# Substitutions in a minibinder directed at a Streptomyces ArsR family regulator

The target was an ArsR family transcriptional regulator from Streptomyces, or possibly one domain of it: MTKLRERKNNRKAVLRFLYGAVEHNRPEVSGSALRAELGLPDEDLFAACVYLADDGLINVEWTSHRTPAAVSLTHDGIRLMEEREEEGEEGEEREIQE

The starting design was a minibinder of 89 residues: SLRAEIERIIRRIERAAEIAESAELDLELARRFYSFLSETDRRFERLLRRAGVDAEAEDRFDDAADRIERKLEGSPAGQRAYEQLAAER

Predicted structure:
């Protein structure tokens, strides 16, 4: 049974990978690249992608086998990741100044 | 305010964790705890997106959720409820 904490971490990992791809001018990522990077069981990857798509953070094109074929961040997903990266950078700067 | 709403959700799940730990779980109650976790997590995540990152709030929420899940996973009723809910998806 996959715990809520693990499911939340899986969702964050999907978002981080997709945002990294956006930063390298690749707005759409193949499902195989996503699968290879995260190394998650297929059911956990499916659950994370369904959650994020239902929440409007990613677009997913599905295969006939309940696996992602192509995945991209929505505008809301990009904005969320921009805010997370900003807040992380602020926290890191604060620690350095101590 | 967003901050007040976040605090209310955290206190609600912390109280739910206390209740879960003292309860005798049957199937119906266990199913209600699983549904509560899912619904409450979605609401919490949406509030955090609007309010910004708050590591302390996330830690408090996650710790309370872990307490509920520990009770559910350690209970025959909780295990059965999980199987039923998974089959319904």
């Amino acid at each position: 049974m996959t715990k809520l904490r693990e499911r939340k971490n899986n969702r964050k990992a999907v978002l981080r990978f997709l945002y990294g791809a956006v930063e390298h001018n690749r707005p759409e990522v193949s499902g195989s690249a996503l699968r290879a990077e995260l190394g998650l069981p297929d059911e956990d990857l499916f659950a994370a992608c369904v959650y994020l798509a239902d929440d409007g953070l990613i677009n997913v094109e599905w295969t006939s086998h309940r696996t992602p074929a192509a995945v991209s961040l929505t505008h809301d997903g990009i904005r969320l990741m921009e805010e997370r990266e900003e807040e992380g950078e602020e926290g890191e700067e604060r620690e350095i100044q101590e | 305010s967003l901050r007040a709403e976040i605090e209310r959700i955290i206190r609600r799940i912390e109280r739910a964790a206390e209740i879960a730990e003292s309860a005798e779980l049957d199937l119906e109650l266990a199913r209600r705890f699983y549904s509560f976790l899912s619904e409450t997590d979605r609401r919490f995540e949406r509030l955090l997106r609007r309010a910004g990152v708050d590591a302390e709030a996330e830690d408090r929420f996650d710790d309370a959720a872990d307490r509920i899940e520990r009770k559910l996973e350690g209970s025959p009723a909780g295990q059965r409820a999980y199987e039923q809910l998974a089959a319904e998806r």

The site had two parts. The target's basic N-terminal stretch presented Lys3, Arg5, Arg7, Lys8, Arg11 and Lys12 alongside the nonpolar Met1 and Leu4. A more mixed patch included target Tyr51, Asp55, Leu57, Leu80, Arg84 and Glu87. Helix 2 of the binder spanned both parts, while helix 3 turned acidic side chains toward the basic stretch.

All structures and binding effects described here were predicted by computation, and none was measured. Each variant was made from and compared with the baseline, the best design up to that point.

(1) E58P, in helix 3, was predicted to bind worse than the starting design and was discarded. Binder Glu58 had only grazed target Lys12, and proline made no lasting contact. Elsewhere, binder Tyr34 and Glu73 left target Met1 and binder Asp62 lost its salt bridge to target Arg5, although contacts with target Thr2 appeared. Proline lacks a backbone amide hydrogen and may have disturbed the helix, which would explain such distant changes.

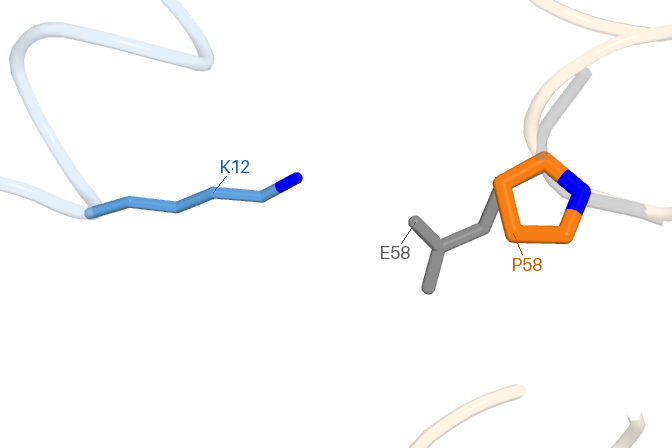
E58P is shown near target Lys12, with the old side chain in gray, the new one in orange and the target residue in blue. Throughout, dashed lines are the polar contacts of just the one model drawn; a bond that most other predictions lack is treated as absent in the text.

(2) E45D, in helix 2, outperformed the starting design in silico and became the baseline. Glutamate had formed a salt bridge with target Lys8, whereas the shorter aspartate hydrogen-bonded to target Tyr51. It also lay close to the like-charged target Asp55, and binder Asp41 lost its own bridge to target Lys8. The hydrogen bond may have helped, but these contacts did not clearly explain the gain.

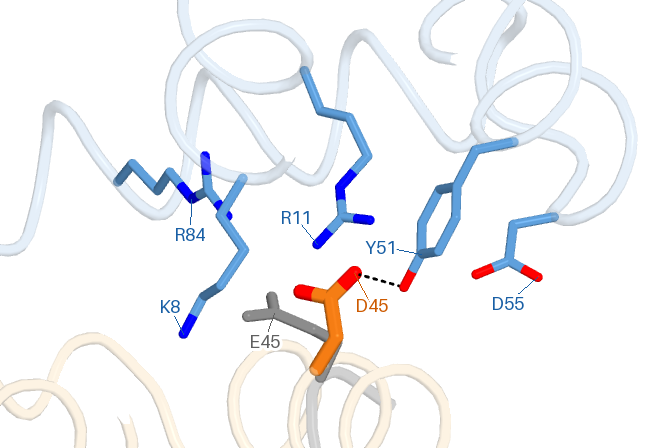
E45D is shown with target Lys8, Arg11, Tyr51, Asp55 and Arg84.

(3) For D41V, D45H, R46H and R49I together, the predicted effect was strongly negative, and the baseline stood. The variant could not be placed reliably on the target. In the baseline, binder Asp41 had paired with target Arg11, binder Asp45 with target Tyr51, and binder Arg46 and Arg49 with target Asp55. Stripping so much complementary charge from helix 2 probably undid the interface, though no single substitution could be blamed.

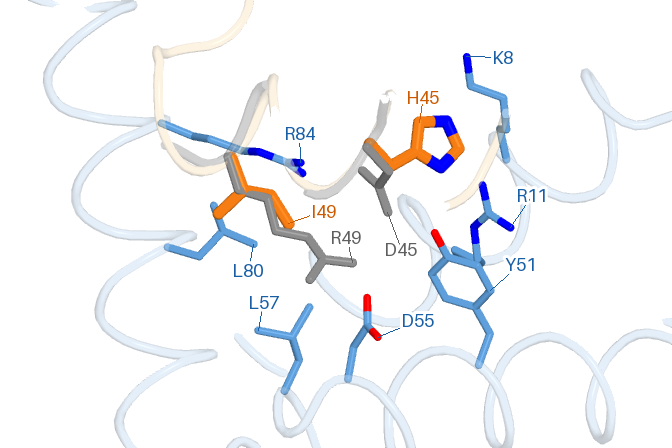
R49I and D45H are shown with the variant laid onto the baseline pose, near target Lys8, Tyr51, Asp55, Leu57 and Leu80.

(4) The combination of D41S, D45E, D66I and E73A was predicted to bind far worse and was set aside. No dependable complex emerged. Besides reversing E45D, it removed the carboxylates with which binder Asp41, Asp66 and Glu73 had engaged target Arg11, Arg5 and Lys3, respectively. The basic stretch appeared to need acidic partners, although their individual contributions were not separated.

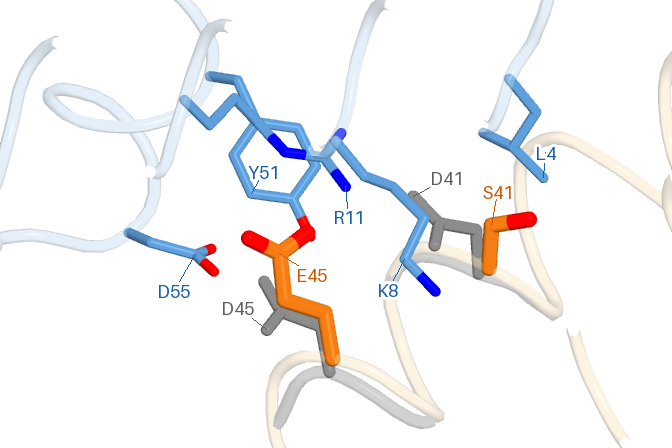
D45E and D41S are superimposed on the baseline pose beside target Leu4, Lys8, Arg11, Tyr51 and Asp55.

(5) E73R, in helix 3, underperformed by a wide margin in silico and was rejected. Binder Glu73 had rested against target Met1 and formed a salt bridge with target Lys3. With arginine there, the binder's placement became uncertain. Since nothing else was changed, replacing an attraction to that lysine with a repulsion was the likely cause.

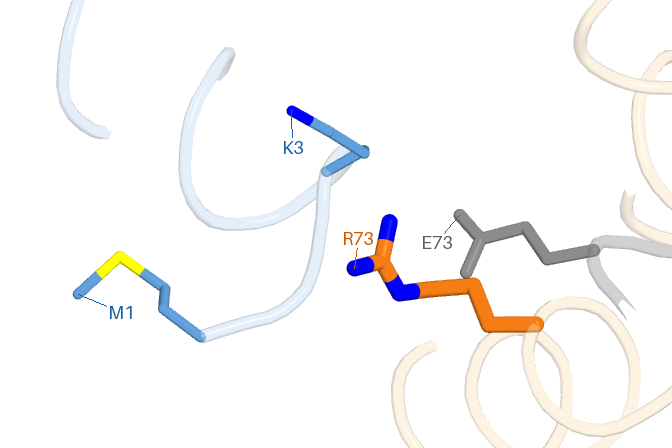
E73R is shown with target Met1 and Lys3.

(6) The predicted effect of D62E, in helix 3, was negative, so the baseline was unchanged. Binder Asp62 had formed salt bridges with target Arg5 and Lys8. Glutamate kept the bridge to the arginine but merely lay against the lysine, which now paired with binder Asp41. The longer side chain may have placed its charge less well between these target residues.

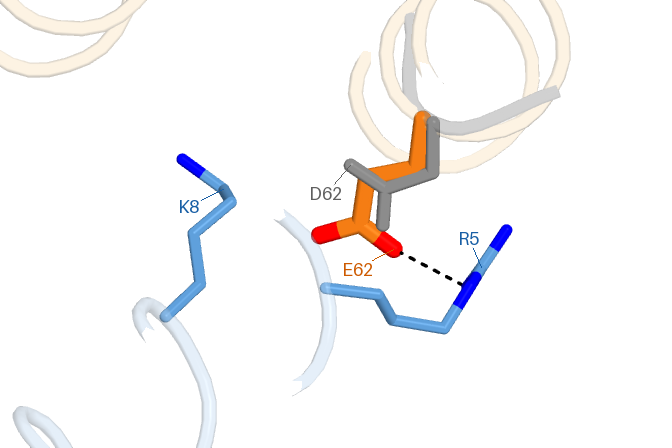
D62E is shown with target Arg5 and Lys8.

(7) Y34E, in helix 2, was predicted to bind much worse and was not kept. The tyrosine had packed against target Met1, whereas glutamate formed a salt bridge with target Lys3. Binder Glu73 lost its contacts with both of those residues, and binder Glu58 lost a bridge to target Lys12. New contacts with target Thr2 and Lys8 did not compensate. The added acid plausibly competed for an already paired lysine while sacrificing aromatic packing.

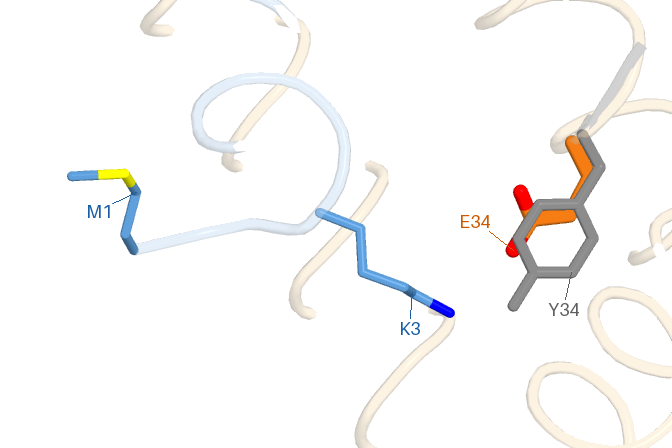
Y34E is shown beside target Met1 and Lys3.

(8) A variant carrying D41W, D45K, E73D and R89Q greatly underperformed in silico and was dropped. Its binding mode could not be established. Tryptophan removed the acid that had paired with target Arg11, lysine brought positive charge near the basic stretch, and aspartate shortened the reach toward target Lys3. Any of these could have mattered. Binder Arg89, at the C terminus, had made only marginal contact with target Arg66.

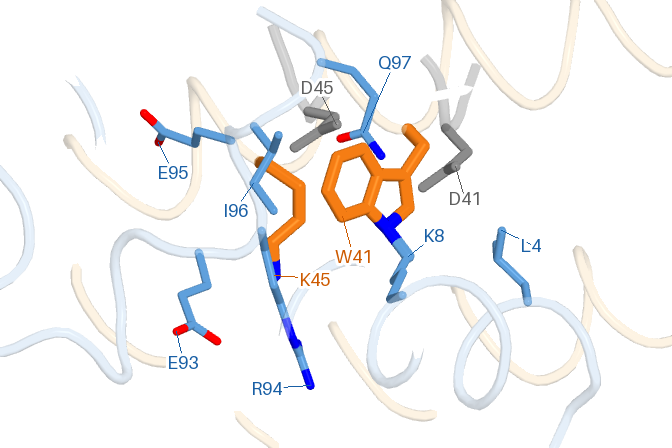
D41W and D45K are shown with target Leu4, Lys8 and the segment from Glu93 to Gln97.

(9) D62L, in helix 3, was predicted to bind better and joined E45D in the baseline. Leucine gave up the aspartate's salt bridges to target Arg5 and Lys8, and nestled against those residues and target Leu4. Meanwhile, binder Asp41 regained its bridge to target Lys8, and binder Asp45 paired with target Lys8 and Arg11 and no longer crowded target Asp55. Lysine and arginine have long aliphatic stems, so leucine probably covered this nonpolar surface while leaving the charged tips to other acids.

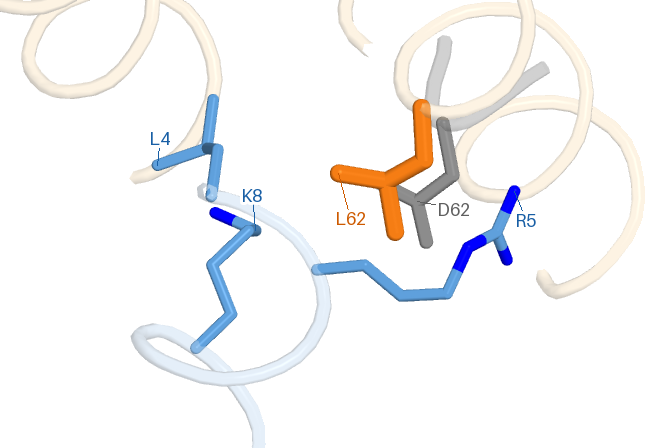
D62L is shown with target Leu4, Arg5 and Lys8.

(10) For V53E, in the loop after helix 2, the predicted effect was about neutral, and the baseline was retained. The valine's backbone had hydrogen-bonded to target Glu87. Glutamate instead lay against target Arg84 and formed a salt bridge with it, but approached the negative charge of target Glu87. Binder Arg49 gained contact with target Leu57, while binder Glu69 lost a bridge to target Arg7. Gains and losses seemed to cancel.

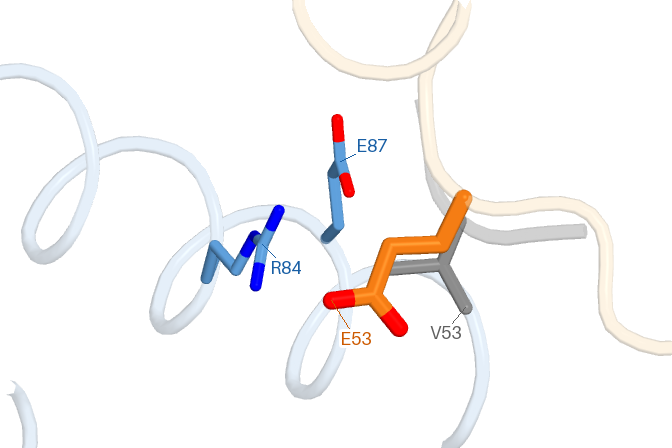
V53E is shown with target Arg84 and Glu87.

(11) Together, F61L, L62F, Y82Q and R89D were predicted to bind far worse, and none was carried forward. Binder Phe62 touched the same target residues as leucine had, and position 61 remained peripheral. In helix 4, Gln82 lost the tyrosine's contact with target Met1, while binder Asp89 gained a backbone hydrogen bond to target Arg66. The bridges from binder Asp41 to target Lys8 and from binder Asp45 to target Arg11 disappeared. Extra bulk at position 62 or lost packing at position 82 might have been responsible, but neither was tested alone.

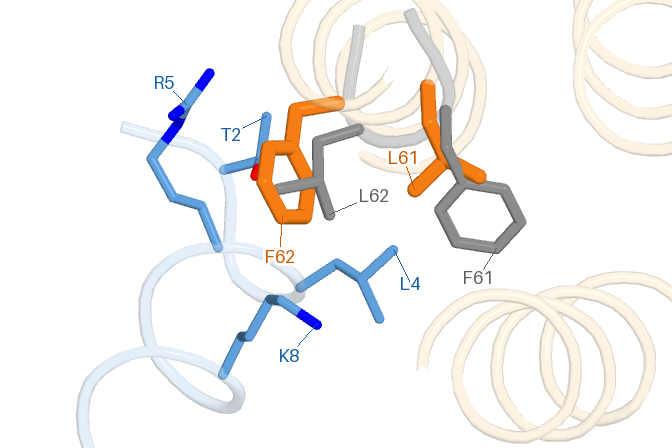
L62F and F61L are shown with target Thr2, Leu4, Arg5 and Lys8.

(12) A variant carrying L48E, R49Y, V53E and D59E outperformed the baseline in silico and replaced it. Binder Tyr49 exchanged the arginine's salt bridge to target Asp55 for a hydrogen bond and lay across target Asp55, Leu57 and Leu80. Binder Glu53 bridged target Lys12 and Arg84 while keeping the backbone hydrogen bond to target Glu87. Binder Glu59 paired with target Arg5, which aspartate had scarcely reached, and position 48 still had no stable partner. Because V53E alone had been neutral, the gain presumably required at least one of its companions.

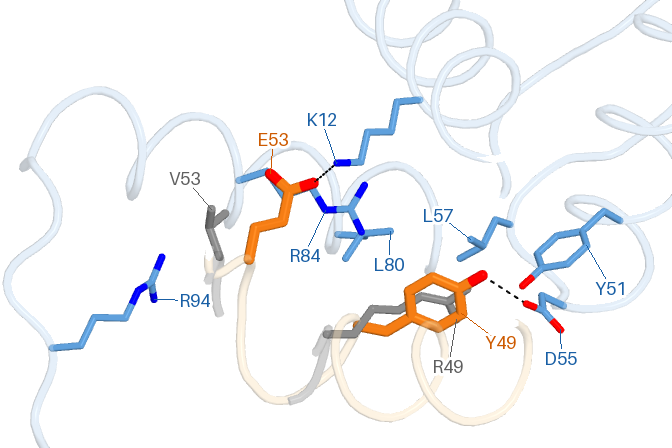
R49Y and V53E are shown with target Lys12, Tyr51, Asp55, Leu57, Leu80 and Arg84.

(13) The predicted effect of R3N, F44I, F61D and E69V was sharply negative, leaving the baseline in place. No trustworthy arrangement of the complex was found. Valine could not reproduce the side-chain hydrogen bond from binder Glu69 to the backbone of target Leu4. Binder Arg3, Phe44 and Phe61 had little or no target contact, but replacing the phenylalanines, one with a charged residue, may have damaged the binder's own core.

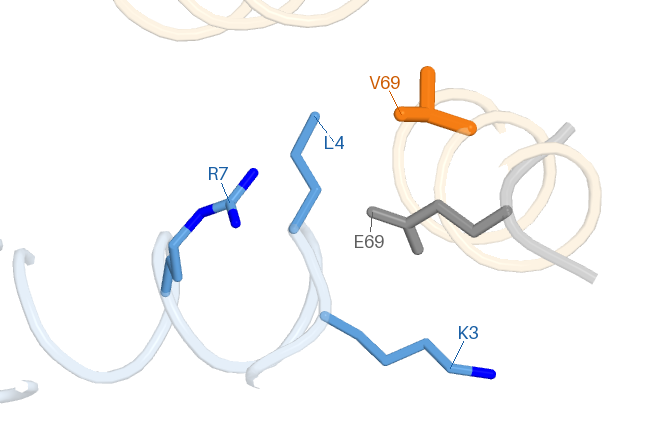
E69V is overlaid on the baseline pose near target Lys3, Leu4 and Arg7.

(14) D63N, in helix 3, was predicted to bind about as well as the baseline and was not adopted. A salt bridge to target Arg5 became a hydrogen bond. The charge was probably dispensable because binder Glu59 and Asp66 also paired with that arginine.

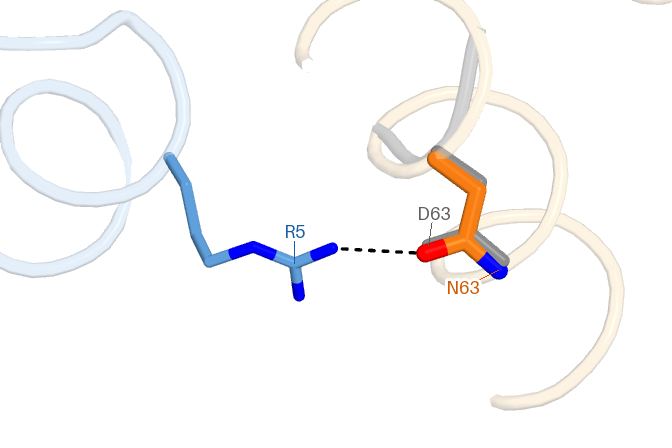
D63N is shown beside target Arg5.

(15) In silico, D41L in helix 2 underperformed severely, and it was discarded. Binder Asp41 had touched target Leu4 and bridged target Lys8 and Arg11, whereas leucine only brushed target Tyr51. The binder shifted, bringing its Glu48 to target Lys8 and Lys12 but breaking the packing of its Tyr34 and Leu37 and the hydrogen bond of its Tyr49. This suggested that the carboxylate at position 41 held helix 2 in register.

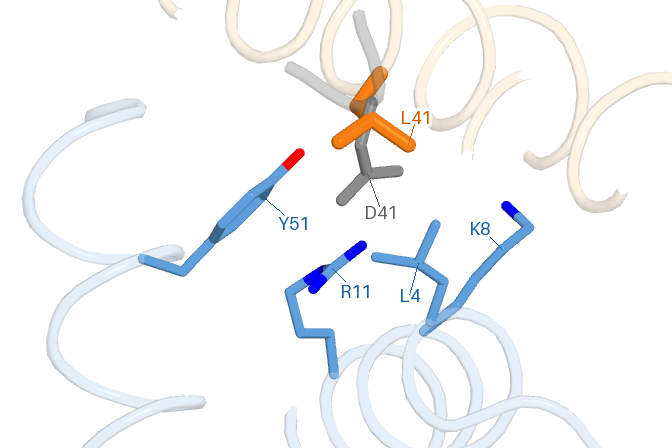
D41L is shown with target Leu4, Lys8, Arg11 and Tyr51.

(16) L62Q, in helix 3, was predicted to bind far worse, so leucine stayed. Glutamine still lay against target Arg5 and hydrogen-bonded to its backbone, but no longer covered target Lys8. That lysine switched its salt bridge from binder Asp41 to binder Glu48, and binder Tyr49 lost hold of target Asp55. As with the acids tried here, a polar side chain seemed less suited than leucine to the aliphatic stems.

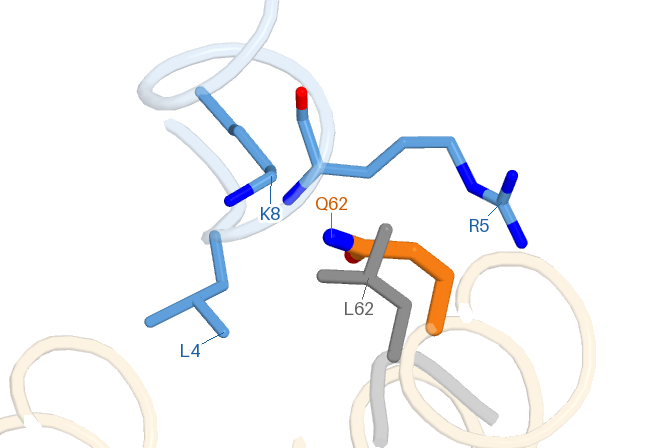
L62Q is shown beside target Leu4, Arg5 and Lys8.

The best design overall was variant 12, which carried E45D, L48E, R49Y, V53E, D59E and D62L. It was predicted to bind far better than the starting design, and its interface was modelled with confidence.

Its sequence was: SLRAEIERIIRRIERAAEIAESAELDLELARRFYSFLSETDRRFDRLEYRAGEDAEAEERFLDAADRIERKLEGSPAGQRAYEQLAAER

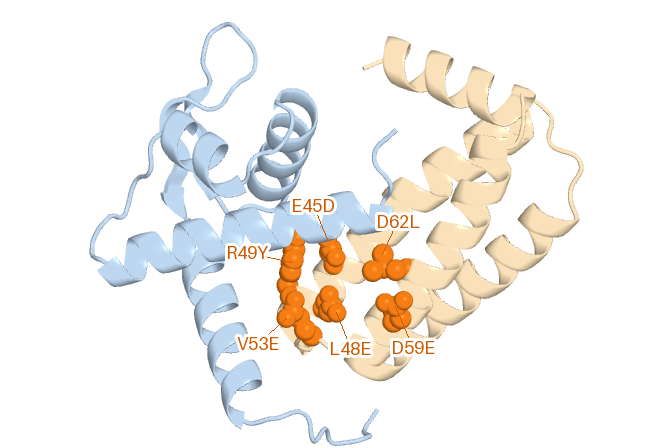
The whole final complex is shown with the target in pale blue, the binder in pale orange and the side chains that differ from the start as orange spheres.

Against this target, the predictions favored a binder that met the basic stretch with well-placed acids. Single substitutions pointed most clearly to binder Asp41, facing target Lys8 and Arg11, and binder Glu73, facing target Lys3. At binder position 45, aspartate was preferred to glutamate. Among the acids around target Arg5, binder Asp63 could give way to a neutral amide.

The predictions also favored nonpolar packing amid these charges, with binder Leu62 on the stems of target Arg5 and Lys8, and binder Tyr34 on target Met1. At the mixed patch, the best design kept Arg42 and Arg46 opposite target Asp55 and added Tyr49 and Glu53, though these additions were favored only as part of a group. The changes to avoid, by the same predictions, were a hydrophobic replacement for binder Asp41, charge reversal at 73, a polar residue at 62, an acid in place of Tyr34 and proline within helix 3.